# Side-chain choices for a minibinder against a HypC-family chaperone

The target was a HypC/HybG/HupF family hydrogenase formation chaperone from Actinomycetota. Its binding site combined methionine-rich loops, strands and a helix bearing both hydrophobic and acidic side chains.

Target sequence: MCLGIPARVVAVADGDARVADVETGSTRRRVSLDMLPAGGKRVEAGDWVVVHMGFAMDAIGADEAMDILRSMAELGMAEGVGIPETAAE

The binder, an 85-residue miniprotein, met this site with two helices and the loop between them.

Starting design: KKKEKSKEERLREYKRRAKRILRKFKEIVADMRRDFIAIKEKIRRKGKPSPRVRRYLRFVERRMRKLKRRAREFLKRFLKKLKKN

Here is the predicted structure of the unmutated complex.
């Protein structure tokens, strides 16, 4: 069950900049940027995106990304996404 | 020396990519809808959702609406470009 996983951009591939390497916790993925809005700001390393089916669907802030990841963990959806354990319990 | 792609070749490449992207929009929206329904049912069986879970459900709904809007805008741009060619 996957409603979009927050991931931090590690690097944007060369060429036409339509592919990025992203990570959630220790899990890395290569994703397409083709579904992001045309003419918007380009994503850069350090930015957060929501990923679904190999596509970055939107850019989000880091605080929102972490809140979503914690919500997924609360719902038992952390399997395979590498959600970090938090010390701020 | 690399040969420039013809105008016709560039248009064919655009059409292929645009159709693939449009198909993916539809697949993703359908998948998100199925998962959203399943998650709501799971929460209903557990009783009251926490404030964090409620925020997550609102995030999912906003994302689905935004994705549907983006798909419509992409389709409009695709169709407009086809009419000009």
């Amino acid at each position: 069950m996957c409603l979009g996983i927050p991931a931090r951009v590690v690097a944007v591939a060369d060429g036409d900049a339509r592919v990025a390497d992203v990570e959630t916790g220790s899990t890395r993925r290569r994703v397409s940027l083709d579904m992001l809005p045309a003419g918007g700001k380009r994503v850069e390393a350090g930015d957060w995106v929501v990923v679904h089916m190999g596509f970055a669907m939107d850019a989000i802030g880091a605080d929102e990304a972490m809140d979503i990841l914690r919500s997924m963990a609360e719902l038992g959806m952390a399997e395979g996404v590498g959600i970090p354990e938090t010390a701020a319990e | 020396k690399k040969k420039e792609k013809s105008k016709e070749e560039r248009l064919r490449e655009y059409k292929r990519r645009a159709k693939r992207i449009l198909r993916k929009f539809k697949e993703i929206v359908a998948d998100m809808r199925r998962d959203f329904i399943a998650i709501k049912e799971k929460i209903r069986r557990k009783g009251k959702p926490s404030p964090r879970v409620r925020r997550y459900l609102r995030f999912v709904e906003r994302r689905m609406r935004k994705l549907k809007r983006r798909a419509r805008e992409f389709l409009k741009r695709f169709l407009k470009k086809l009419k000009k060619n």

All structures and binding effects described here were predicted by computation, not measured. Each trial applied replacements to the best design so far and was judged against it.

## Helix 1 and the target's methionines

Trial 1 made the replacements I28V/A38S. Binder Ile28 lay against target Met35, His52, Met53 and Met57, while binder Ala38 touched target Met1. The variant performed about the same in silico and was not kept. Val28 lost target Met57 and Ser38 only grazed Met1, but binder Met32 gained contact with target His52 and Met57, perhaps compensating.

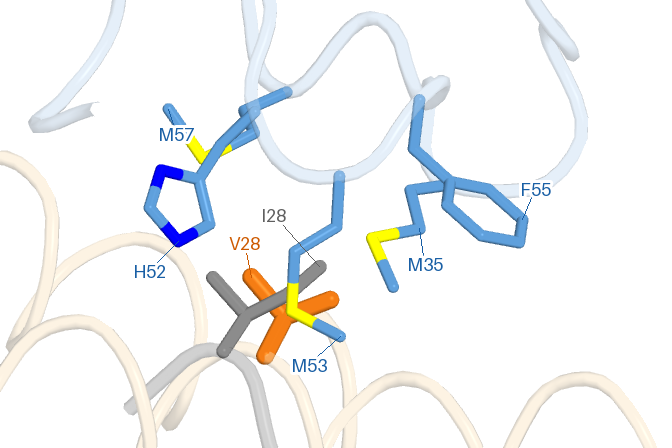
I28V beside target Met35, His52, Met53 and Met57, with the old side chain gray, the new one orange and target residues blue. Only one of the repeated predictions is pictured each time, with dashes for its possible hydrogen bonds; the text follows the consensus of the predictions, so the two can differ.

Trial 2, A38Q, changed only the alanine against target Met1. The predicted result was a tie. Gln38 made no lasting target contact, suggesting that the alanine's contact mattered little.

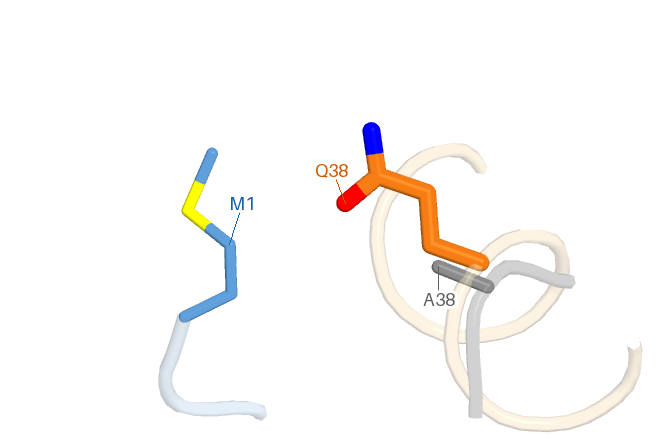
A38Q beside target Met1.

## Charged and hydrophobic contacts on both helices

Trial 3 introduced R52D/R55Y in helix 2. Both arginines formed salt bridges with target Asp67; binder Arg52 also bridged to target Glu74 and lay against Arg70 and Ser71. The pair underperformed in silico. No reliable complex was predicted, but losing those bridges and placing aspartate near acidic residues were plausible causes.

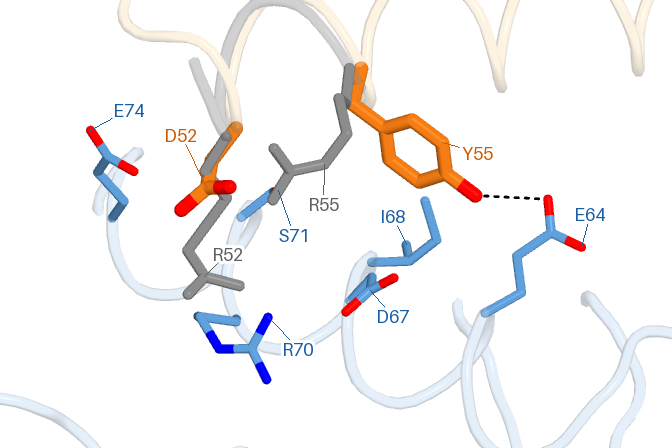
R52D/R55Y near target Asp67, Arg70, Ser71 and Glu74.

In trial 4, R17M/F25R replaced binder Arg17, close to the like-charged target Arg18, and binder Phe25, which rested on target Met35. This variant underperformed in silico, and its placement on the target was uncertain. A charge beside methionine may have outweighed any relief of repulsion, though the effects were not separated.

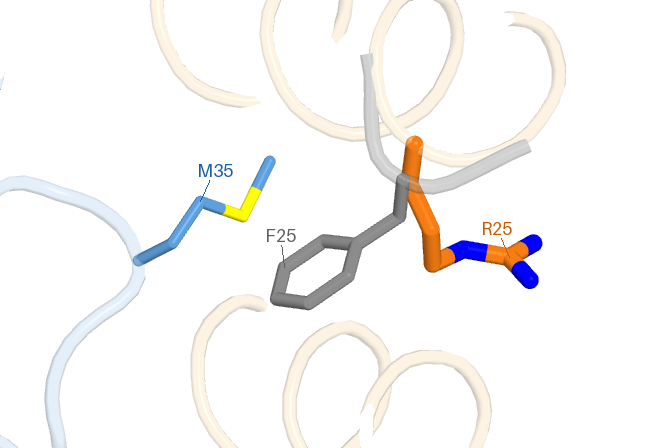
F25R beside target Met35.

Trial 5 returned to the alanine touching target Met1 with A38H. It came out roughly level with the starting design. His38 found no stable partner, again suggesting that this position contributed little.

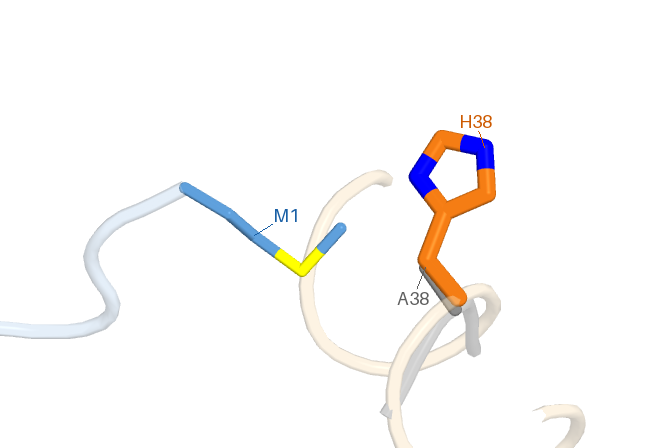
A38H beside target Met1.

Trial 6, K66R, exchanged a binder lysine that lay against target Asp58 and formed a salt bridge with it. Computed performance hardly moved. Arg66 kept the bridge, so either positive side chain apparently served.

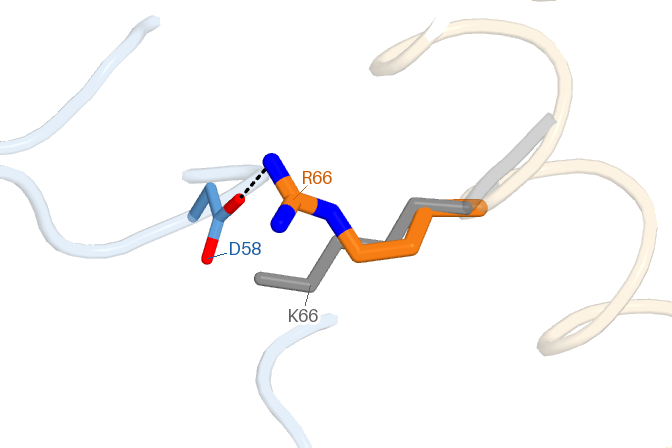
K66R beside target Asp58.

Trial 7 combined I21A/R52K. Binder Ile21 touched target Asp34, and binder Arg52 paired with target Asp67 and Glu74. The combination underperformed in silico, yielding no dependable binding geometry. Alanine offers less packing surface than isoleucine, and lysine fewer hydrogen-bonding options than arginine; either could have mattered.

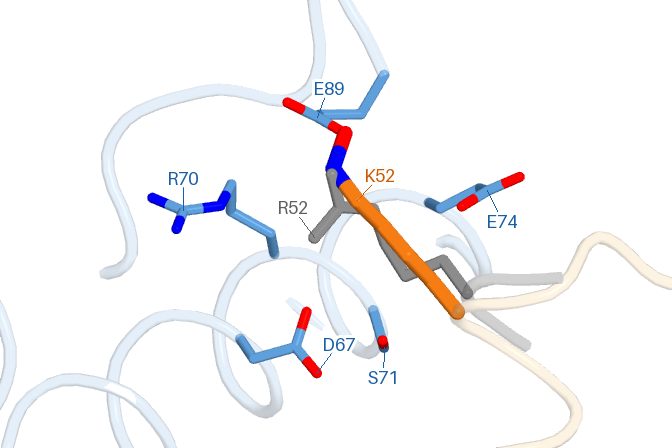
R52K near target Asp67, Arg70, Ser71 and Glu74.

In trial 8, F25V alone replaced the ring resting on target Met35. It underperformed the starting design in silico, and the binder could not be placed with confidence. Together with trial 4, this suggested that position 25 needed a large hydrophobic side chain, whether to reach the methionine or to support the binder's fold.

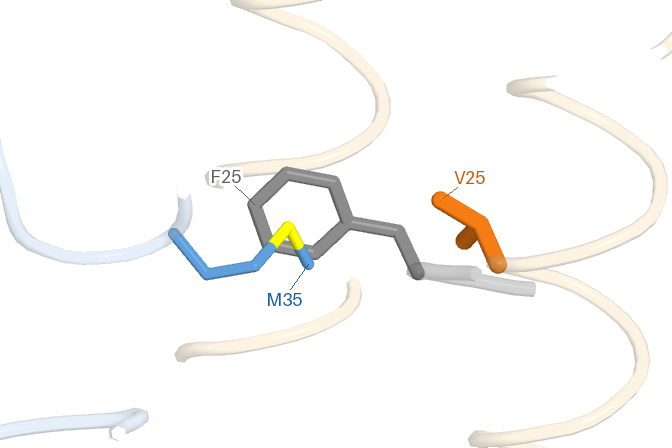
F25V beside target Met35.

## Around the target's amino terminus and Leu75

Trial 9 tested I39L, where the binder's isoleucine contacted target Met1, Leu3 and Met77. The replacement outperformed the starting design in silico and was carried forward. Leu39 sat against target Leu3 and Leu75, although some contacts elsewhere disappeared. Leucine branches farther from the backbone and generally favors helices, which may have suited this hydrophobic patch.

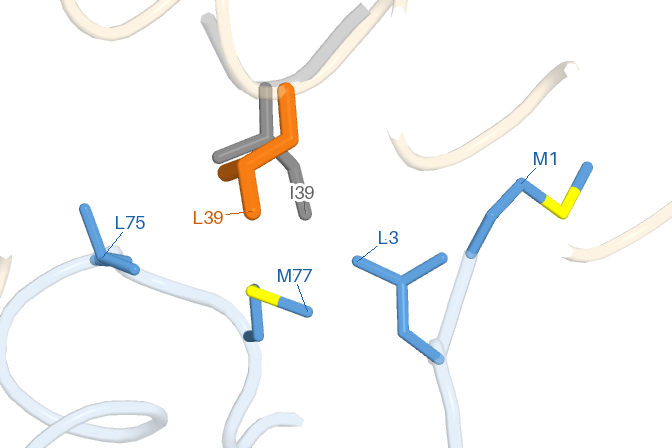
I39L among target Met1, Leu3, Leu75 and Met77.

Trial 10 added K42R/R62Q. Binder Lys42 only brushed target Leu75, while binder Arg62 formed a salt bridge with target Glu64. The variant roughly matched the best design so far and was set aside. Arg42 hydrogen-bonded to the Leu75 backbone, whereas Gln62 had no persistent contact, so gain and loss may have cancelled.

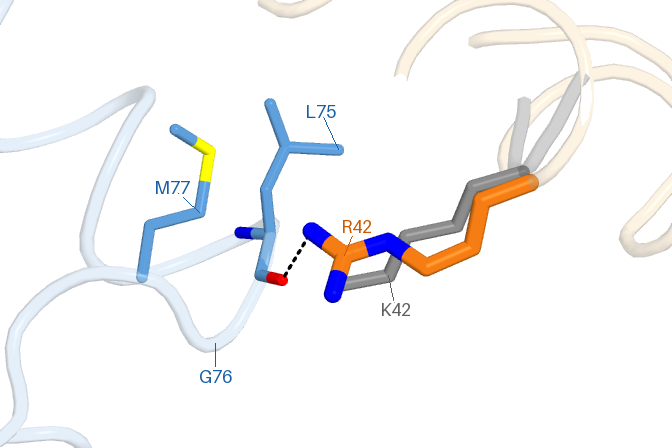
K42R near target Leu75, Gly76 and Met77.

## The target's Met35 loop and neighboring strands

Trial 11, R70I, replaced the binder arginine lying against target Pro37. In silico, it underperformed. Ile70 still touched Pro37, so the contacts offered no clear explanation; a side chain able to hydrogen-bond may have been preferable here.

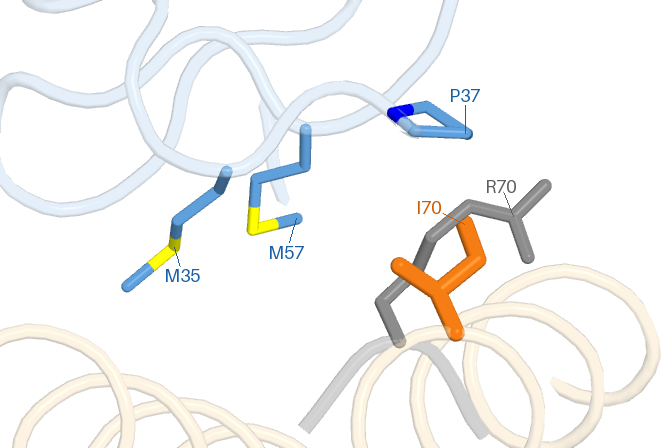
R70I near target Met35, Pro37 and Met57.

Trial 12 applied I28L to the binder isoleucine then nestled among target Met35, His52, Met53 and Phe55. Leucine underperformed isoleucine in silico. It lost His52, and contacts shifted elsewhere, including loss of the one between binder Leu39 and target Leu75. Since valine had been tolerated in trial 1, this site may have preferred branching close to the backbone.

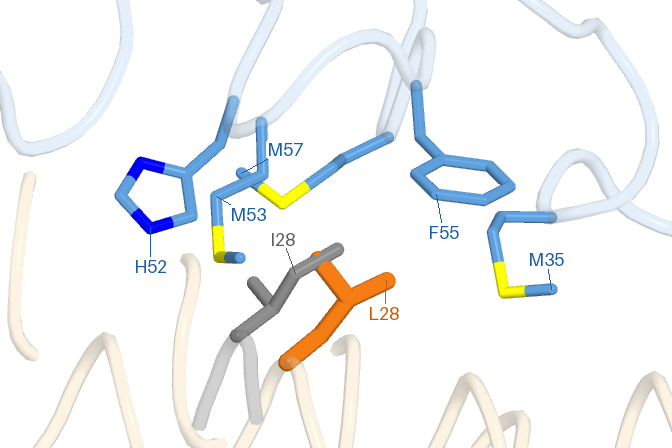
I28L among target Met35, His52, Met53 and Phe55.

Trial 13 made L11F/K24A. Binder Leu11 had no regular target contact, and binder Lys24 leaned on target Phe55. The pair outperformed the best design so far in silico, and both replacements joined I39L. Ala24 kept the Phe55 contact, while Phe11 remained off the interface. A small, nonpolar residue may have suited the aromatic ring, or Phe11 may have steadied the binder; neither could be credited alone.

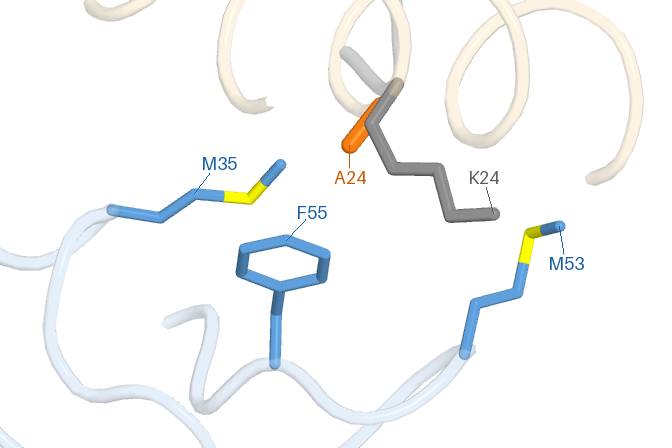
K24A near target Met35, Met53 and Phe55.

## The acidic face of the target helix

Trial 14, R52Q, changed the binder arginine that bridged target Asp67 and Glu74 while sitting near the positive target Arg70. Performance in silico was essentially unchanged, and arginine stayed. Gln52 hydrogen-bonded to the side chain and backbone of Asp67 and, through its own backbone, to target Ser71. These neutral bonds, with less repulsion, probably offset the lost salt bridges.

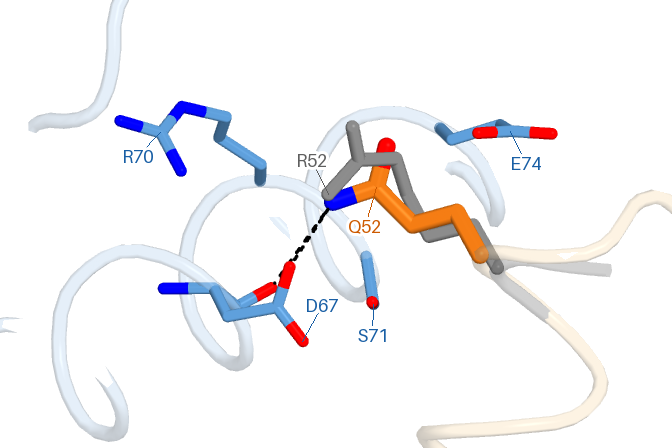
R52Q near target Asp67, Arg70, Ser71 and Glu74.

Trial 15 replaced the same bridging arginine through R52P. This design underperformed in silico. Pro52 touched target Glu74 and made a backbone hydrogen bond to Ser71, but the salt bridges vanished, as did the one from binder Arg55 to target Asp67. Unlike glutamine, proline had no polar side chain to compensate, a likely reason for the difference.

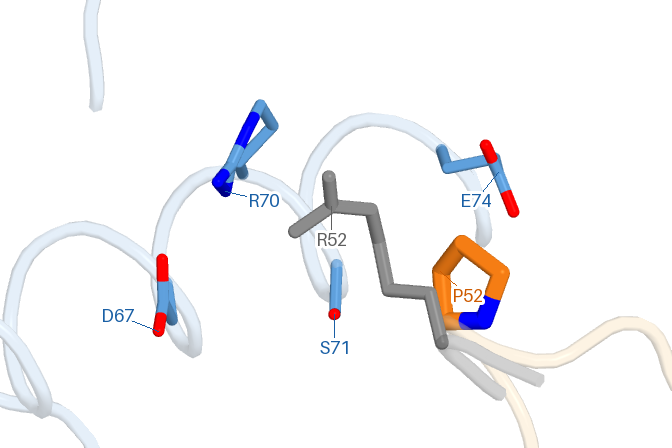
R52P near target Asp67, Arg70, Ser71 and Glu74.

## Helix 2 across target Met57 and Asp58

In trial 16, R63L replaced a binder arginine that lay over target Met57 and Asp58, forming a salt bridge with the latter. It outperformed the best design so far in silico and was retained. Leu63 touched both residues without the bridge, and binder Phe59 gained contact with target Ile60 and Glu64. With binder Lys66 and Arg70 also available to Asp58, hydrophobic packing was perhaps worth more than another charge.

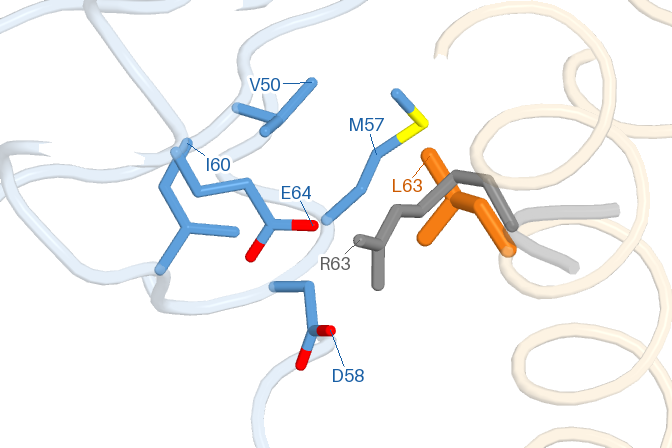
R63L near target Met57, Asp58, Ile60 and Glu64.

Trial 17 introduced F59Y/R70N. Binder Phe59 contacted target Val50, Ile60, Glu64 and Ile68. Binder Arg70 touched target Pro37, hydrogen-bonded to the Met57 backbone and bridged to Asp58. The variant outperformed its parent in silico, and both replacements were kept. Tyr59 preserved the hydrophobic contacts and hydrogen-bonded to Asp58, while Asn70 stayed against Pro37 and bonded to the backbone of target Met35. The tyrosine hydroxyl may have taken over from arginine as a partner for Asp58, but neither replacement was tested alone.

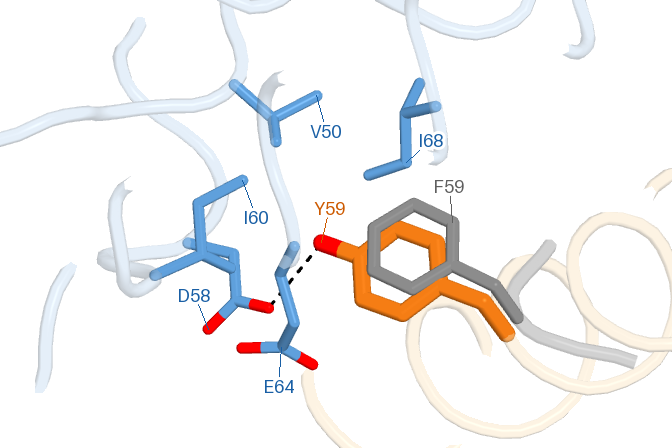
F59Y among target Val50, Asp58, Ile60, Glu64 and Ile68.

## The whole interface

The best design overall came from trial 17 and carried L11F/K24A/I39L/F59Y/R63L/R70N. It far outperformed the starting design in silico, with a confidently predicted interface.

Final design: KKKEKSKEERFREYKRRAKRILRAFKEIVADMRRDFIALKEKIRRKGKPSPRVRRYLRYVERLMRKLKRNAREFLKRFLKKLKKN

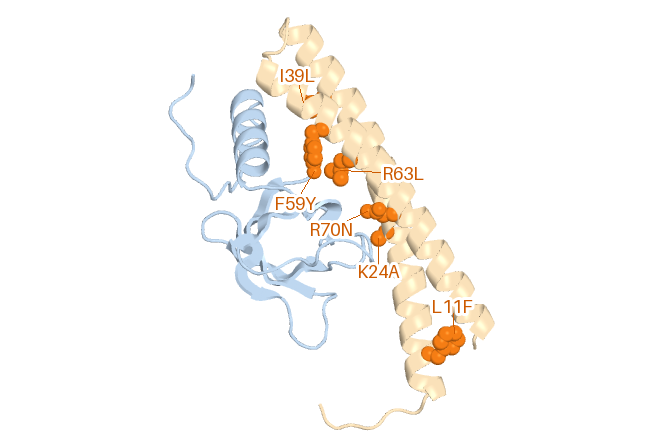
The final complex, with the target pale blue, the binder pale orange and side chains that differ from the start as orange spheres.

Against this target, the predictions favored a closely fitted hydrophobic face. On binder helix 1, that meant a large ring at position 25 against target Met35, a beta-branched residue at 28 beside target His52, and leucine at 39 against target Leu75. Alanine at 24 accompanied a gain, though only alongside Phe11. On helix 2, it meant an aromatic ring at 59 over target Val50, Ile60 and Ile68, and leucine at 63 against target Met57.

Around that face, the predictions favored polar partners: arginine or glutamine at binder position 52 for target Asp67, a positive charge at 66 for target Asp58, and the hydrogen-bonding combination of Tyr59 and Asn70. Binder position 38 tolerated variety. The replacements to avoid were valine at 25, leucine at 28, proline at 52 and isoleucine at 70, along with the pairs R52D/R55Y, R17M/F25R and I21A/R52K.